The target was the bacterial large ribosomal subunit protein bL21.

Target sequence: MYAVVKTGGKQYKVSVGEKLKVEQIPAELDSQIELTEVLMIADGESVKVGAPFIEGAKVTAKVVAHGRGEKVRIFKMRRRKHYQKRQGHRQNFTQIEIVAIA

Starting nanobody, numbered sequentially along the chain: QLQLQESGPGLVKPSETLSLTCTVSGGSGSEYYIIHGWIRQPPGKGLEWIGHIFNGEFPFYNPSLENRVTISVDTSKNQFSLKLSSVTAADTAVYYCARREYYWSGGYIDESSYRGQGTLVTVSS

Predicted starting complex, target first:
Amino acid sequence: MYAVVKTGGKQYKVSVGEKLKVEQIPAELDSQIELTEVLMIADGESVKVGAPFIEGAKVTAKVVAHGRGEKVRIFKMRRRKHYQKRQGHRQNFTQIEIVAIA
Amino acid sequence: QLQLQESGPGLVKPSETLSLTCTVSGGSGSEYYIIHGWIRQPPGKGLEWIGHIFNGEFPFYNPSLENRVTISVDTSKNQFSLKLSSVTAADTAVYYCARREYYWSGGYIDESSYRGQGTLVTVSS
């Protein structure tokens, strides 16, 4: 059984017990949150979809960490970097553990 | 009218990879969600769901097959594919591609389901 949820403008496939990094969510460590923008829930062949979201559906998750992604050297930073300065993109993230899909 | 057509080799040797393509022709292009899937029927048995991919992005596979299955979509060619690795005689079956489309219609979501004609794949030396 899995769901597809939208949070922070991005979509994620989630299953109960899974840990994943998502766009930053302003919630305390060890708190439980509810993701209500659920696009679909699938259980084997059985599929329920929303328009765009399933009314009343939610994914319950536990906040397990907050952080920043590693510095990423992007293609435009390759230009003439003789000055030993490097610019990277970092994205704040929240790691969550999926507790329930309903 | 939307139609699905399976293509690929009808004979595959044991331990090799079974590879099938489904070509989608027709369709409105106005669907809200698309699910592409594969189903098979071994000789003398019922239909077995292999897996699907939601919106070309999120695959979900039958747990009994999931370590051997890959489903992918090529929207530029209106095709989706099945790869099943490390085949044995137990993988001999008629393989069907399938598509479910979901549309927003007057406050409700409607579903249309399509299935190909099927193609026999035999796993044999």

All structures and binding effects described here were predicted by computation, and none was measured.

The first candidate carried F54Y, in CDR2, and was predicted to diminish binding greatly relative to the starting design. F54 had rested against the target's V4 and M40, whereas the tyrosine variant could not be placed reliably on the target. Those nonpolar side chains offer a hydroxyl little in exchange for the water it gives up, which may explain the loss. The starting design remained the reference, the best design so far and the basis for the next change.

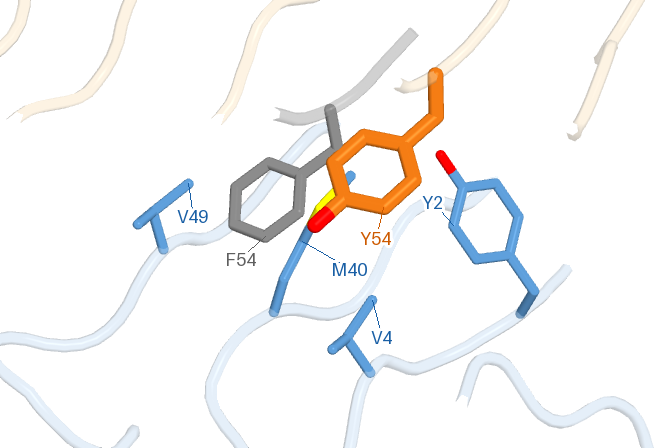
F54Y beside target Y2, V4, M40 and V49, with the old side chain gray, the new one orange and target residues blue. These views use one predicted model apiece and draw its polar contacts as dashes; the description keeps to bonds found in a majority of the models.

With D110Y, in CDR3, predicted affinity rose sharply. Neither side chain touched the target consistently, and elsewhere binder Y32 lost contact with target P52, as did binder Y33 with target G50. The contacts therefore did not explain the gain. This candidate became the reference.

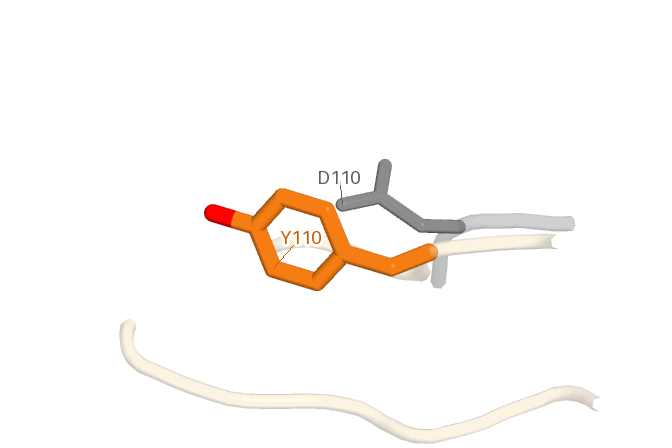
D110Y, with no target residue close enough to draw.

The CDR3 changes Y102F and W104E were together expected to reduce affinity substantially. Position 102 kept its contact with target V49. W104 had lain against target A51 and P52, but glutamate reached only A51, which binder Y32 now also touched. A charged group is probably a poor substitute for a broad ring on this nonpolar loop, although neither change was tested alone. Both were discarded.

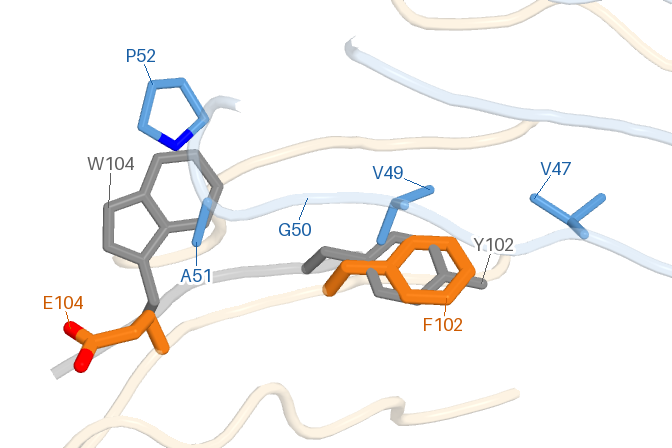
W104E and Y102F near target V47, V49, G50, A51 and P52.

Pairing Y102R with I109T, also in CDR3, made predicted affinity fall steeply. In the reference, Y102 met target V49 and I109 met target G50 and A51; the candidate had no dependable modelled arrangement. Each change brought more polar chemistry to a nonpolar surface, so either or both could have been responsible. Neither was kept.

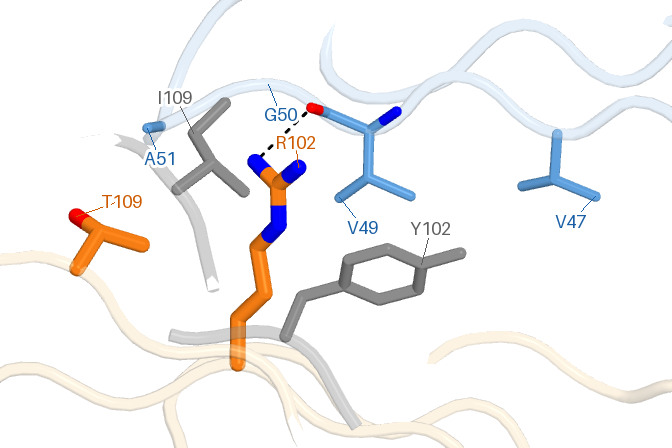
Y102R and I109T beside target V47, V49, G50 and A51.

F58M, in CDR2, was predicted to diminish binding severely. The phenylalanine ring had sat against V4, Q11 and K13 on the target's strands, and with methionine no convincing complex emerged. Methionine is hydrophobic too, which suggested that the ring's flat, rigid shape mattered. F58 stayed.

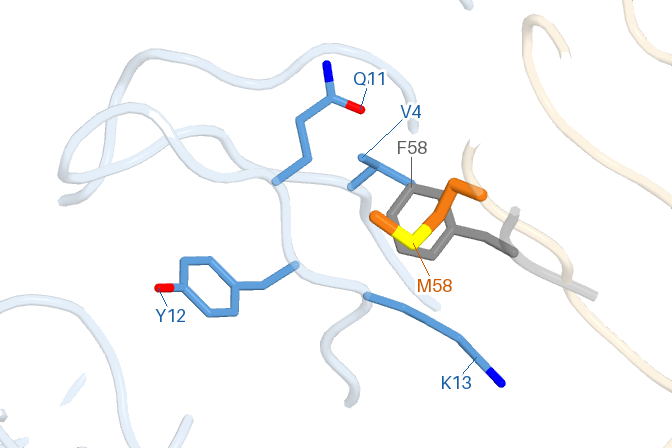
F58M with target V4, Q11, Y12 and K13.

S105Y, in CDR3, left predicted affinity essentially unchanged. Neither serine nor tyrosine made a lasting contact with the target, so the added ring apparently had nothing to engage. The reference kept its serine.

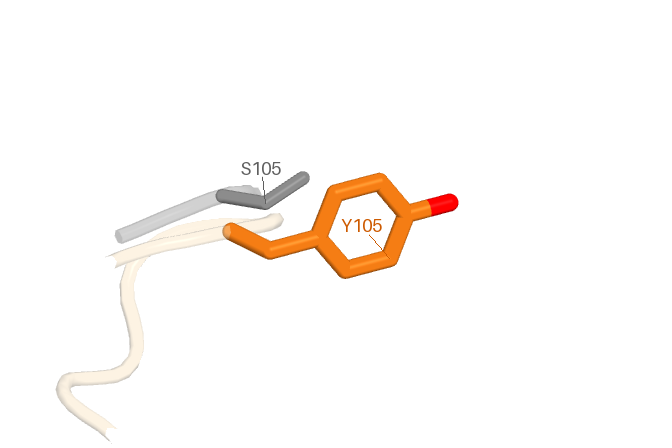
S105Y, with no target residue within drawing range.

The next candidate combined E31P and Y32H in CDR1 and was expected to enhance affinity. Neither position held a steady target contact before or after, leaving the gain unexplained at the interface. Proline restricts the backbone and might have settled the loop, but its effect could not be separated from that of histidine. Both changes entered the reference.

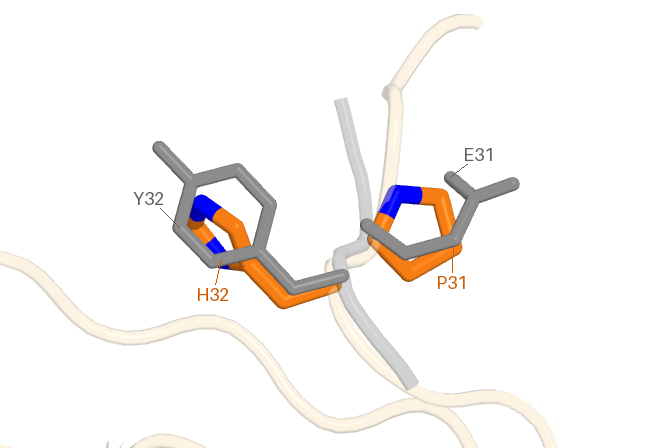
E31P and Y32H, with no target residue near enough to show.

Predicted affinity fell sharply with F54L, in CDR2. Leucine retained target M40 but lost V4. Binder F58 also lost target V4, and binder Y33 gave up its packing and backbone hydrogen bond with target P52. New contacts, from binder I35 to target M40 and binder Y102 to target V47, did not compensate. Taken with F54Y, this suggested a site that needs both the reach of a ring and a nonpolar tip. F54 was retained.

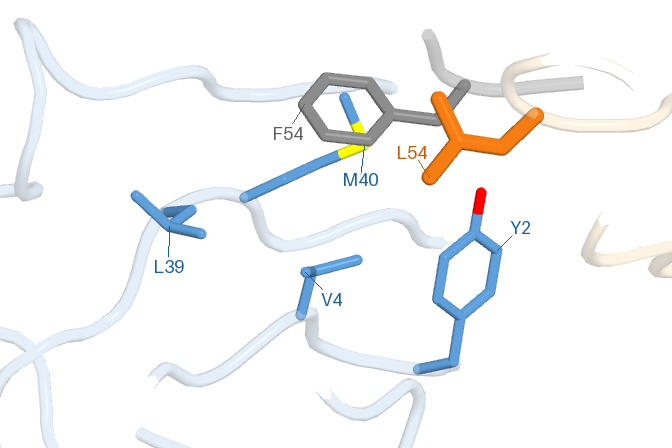
F54L among target Y2, V4, L39 and M40.

F58Y in CDR2 together with Y102R in CDR3 was predicted to diminish binding greatly. F58 had contacted target V4, Q11 and K13, and Y102 had contacted target V49, but this candidate's placement was too uncertain to interpret. Y102R had now appeared in two unfavorable pairs, which cast suspicion on arginine without isolating it. The reference stood.

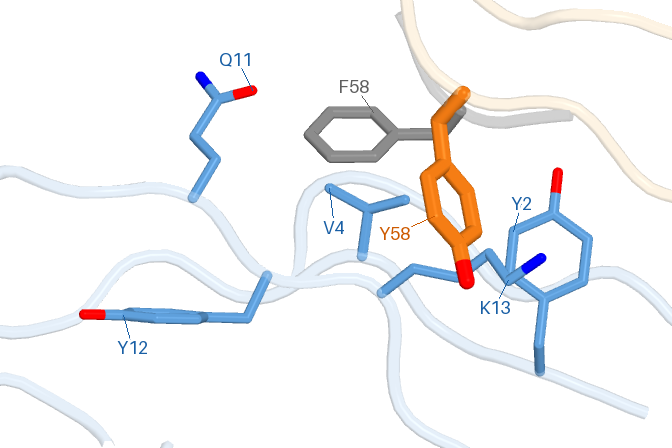
F58Y, overlaid on the earlier design's pose, near target Y2, V4, Q11, Y12 and K13.

F60D, in CDR2, was predicted to boost binding. Phenylalanine had touched target Y2 and G44. Aspartate kept Y2, left G44 and met target K13, forming a salt bridge with it, while binder F58 gained contact with target Y12. Pairing a negative charge with the lysine plausibly outweighed the loss of the ring. This candidate became the reference.

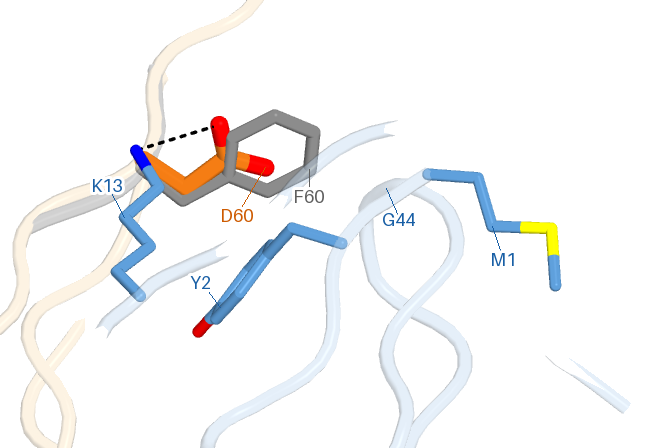
F60D beside target M1, Y2, K13 and G44.

Y33N, in CDR1, was expected to reduce affinity markedly. Tyrosine had packed against target L39, V49 and P52 and hydrogen-bonded to the P52 backbone. Asparagine kept that bond and added one to the target's G50 backbone, yet packed only against V49. The nanobody also shifted: its H32 reached target A51 and P52 and its F54 reached target L39, while its I35 left target V47 and its W49 left target G44 and E45. Hydrogen bonding apparently could not replace the ring's broad coverage, and the change was dropped.

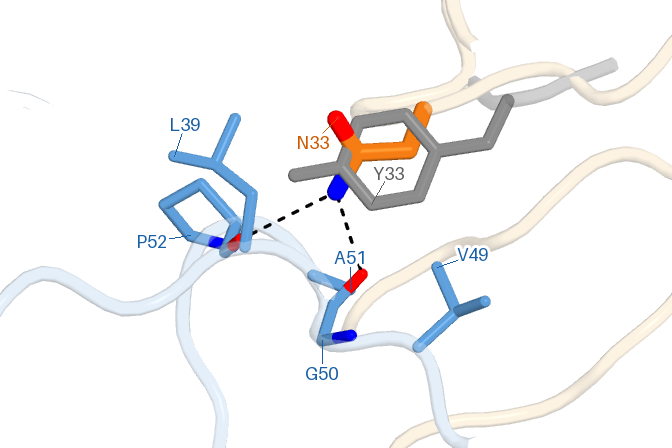
Y33N near target L39, V49, G50, A51 and P52.

With W104I, in CDR3, predicted affinity fell. Tryptophan had spanned target G50, A51 and P52, whereas isoleucine touched A51 alone. Binder Y33 also lost its packing against target P52, and binder F58 lost target Y12. Isoleucine was nonpolar but probably too small to cover the loop, so W104 stayed.

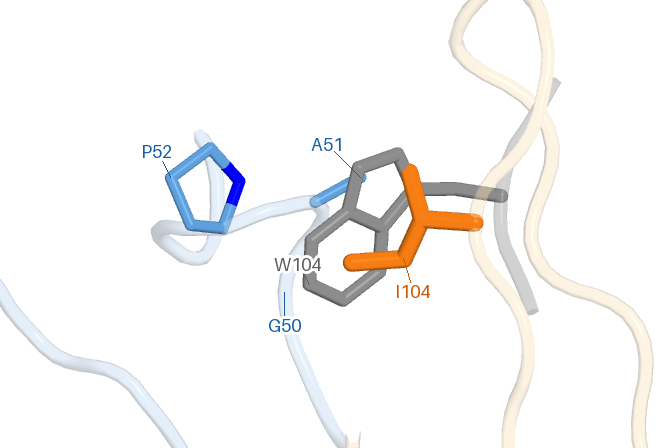
W104I against target G50, A51 and P52.

The candidate bearing Y33H was predicted to diminish binding. Histidine held target V49 but lost L39 and P52, including the backbone hydrogen bond, and binder I109 came away from target G50 and A51. The smaller, more polar ring seemed only a partial substitute for tyrosine and was not adopted.

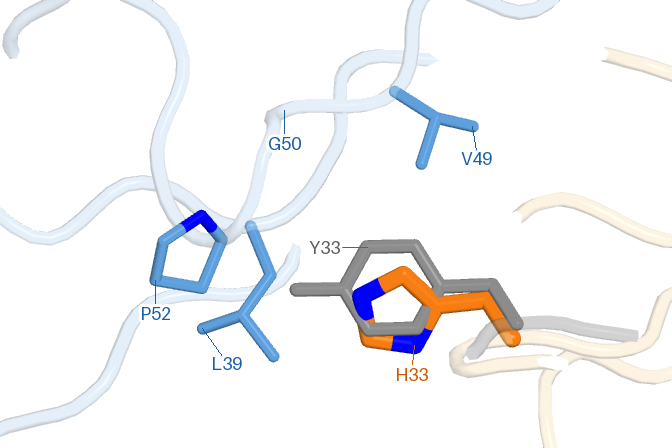
Y33H with target L39, V49, G50 and P52.

Y33A brought a large fall in predicted affinity. Alanine merely grazed target V49 and made none of tyrosine's other contacts. Binder F58 lost target Y12, and binder I109 lost target G50. Among the replacements at position 33, histidine cost less than asparagine or alanine, consistent with a preference for a ring. The reference was unchanged.

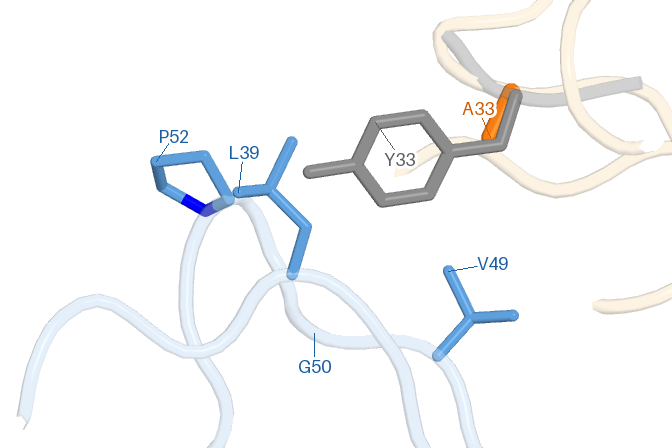
Y33A beside target L39, V49, G50 and P52.

F58L was expected to reduce affinity greatly. F58 had lain across target V4, Q11, Y12 and K13, and the leucine variant yielded no trustworthy binding geometry. As with methionine, hydrophobicity without a flat aromatic face appeared insufficient, and phenylalanine was kept.

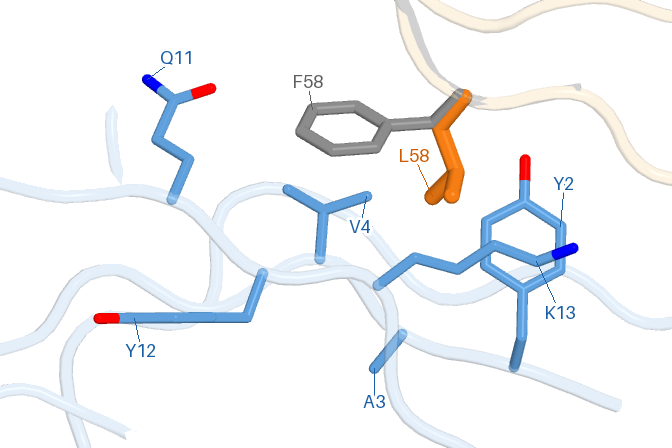
F58L, overlaid on the earlier design's pose, near target Y2, A3, V4, Q11, Y12 and K13.

When Y33N was combined with F58Y, predicted affinity fell steeply. N33 retained only target V49. Y58 packed against target V4 and K13 and hydrogen-bonded to Q11, but lost Y12. Elsewhere, binder F54 exchanged target V4 for V49, binder D60 lost its salt bridge to target K13, and binder R100 left target V47. Because Y33N was already very costly alone, the hydroxyl's own effect remained uncertain. Neither change was carried forward.

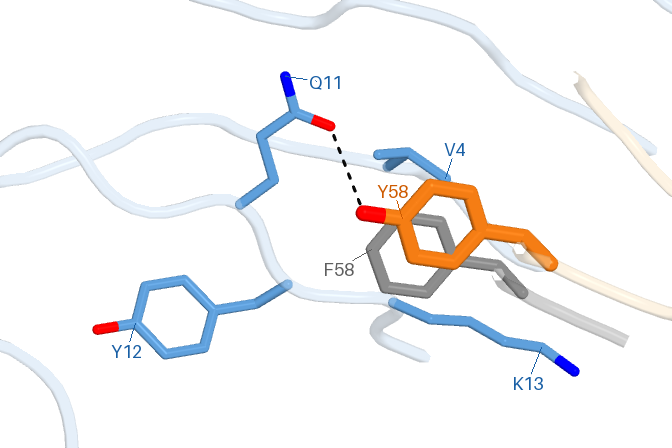
F58Y among target V4, Q11, Y12 and K13.

D60I in CDR2 with R100L in CDR3 was predicted to diminish binding severely. D60 had touched target Y2 and paired with K13, while R100 had hydrogen-bonded to the backbone of target E45 and rested against V47. No reliable complex was obtained for the candidate. Isoleucine and leucine side chains cannot make those polar interactions, a likely cause, though the share of each was unknown. Both were rejected.

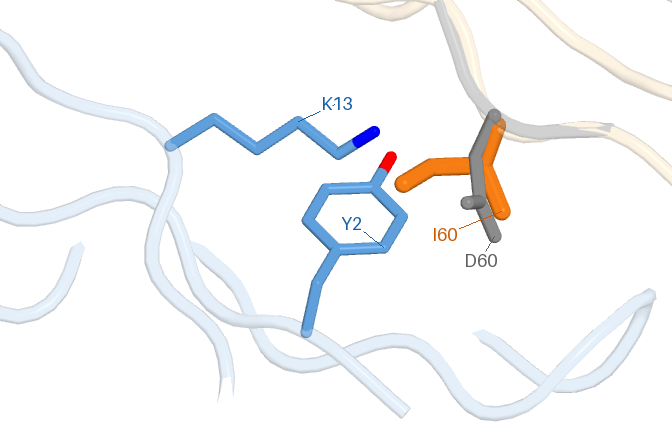
D60I, overlaid on the earlier design's pose, beside target Y2 and K13.

The best design in the series carried E31P, Y32H, F60D and D110Y. Its predicted affinity was far above that of the starting nanobody, and its interface was modelled with confidence.

Final sequence: QLQLQESGPGLVKPSETLSLTCTVSGGSGSPHYIIHGWIRQPPGKGLEWIGHIFNGEFPDYNPSLENRVTISVDTSKNQFSLKLSSVTAADTAVYYCARREYYWSGGYIYESSYRGQGTLVTVSS

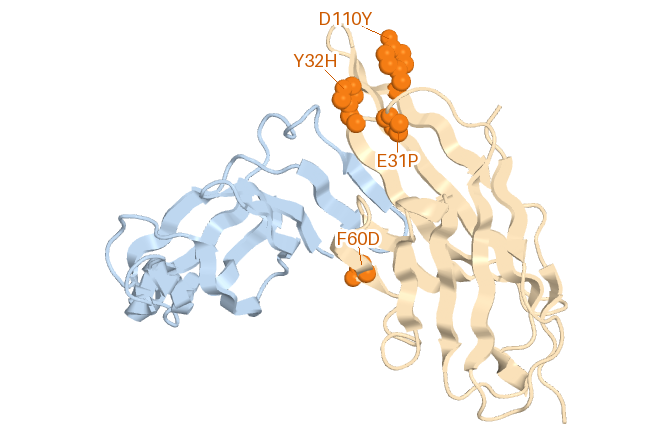
The whole final complex, with the target pale blue, the binder pale orange and side chains that differ from the start as orange spheres.

Overall, the predictions favored aromatic coverage of this target, supported by well-placed polar groups. On the strands, they favored phenylalanine at binder position 54, against target V4 and M40, and at 58, across target V4 and Q11 to K13. Around target V49 to P52, they favored tyrosine at binder position 33 and tryptophan at 104. Binder Y102 and I109 added nonpolar packing there, although both were changed only in pairs.

The preferred polar groups were an aspartate at binder position 60, facing target K13, and, less certainly, an arginine at 100, reaching the backbone of target E45. Binder I35, W49, H52 and P59 also contacted the target but were never varied. Binder Y110 and the P31 and H32 pair were favored without any steady target contact. The predictions argued against shrinking the rings at binder positions 33 and 104, replacing those at 54 and 58 with nonaromatic chains, adding a hydroxyl at 54 and, more tentatively, placing charges at 102 or 104.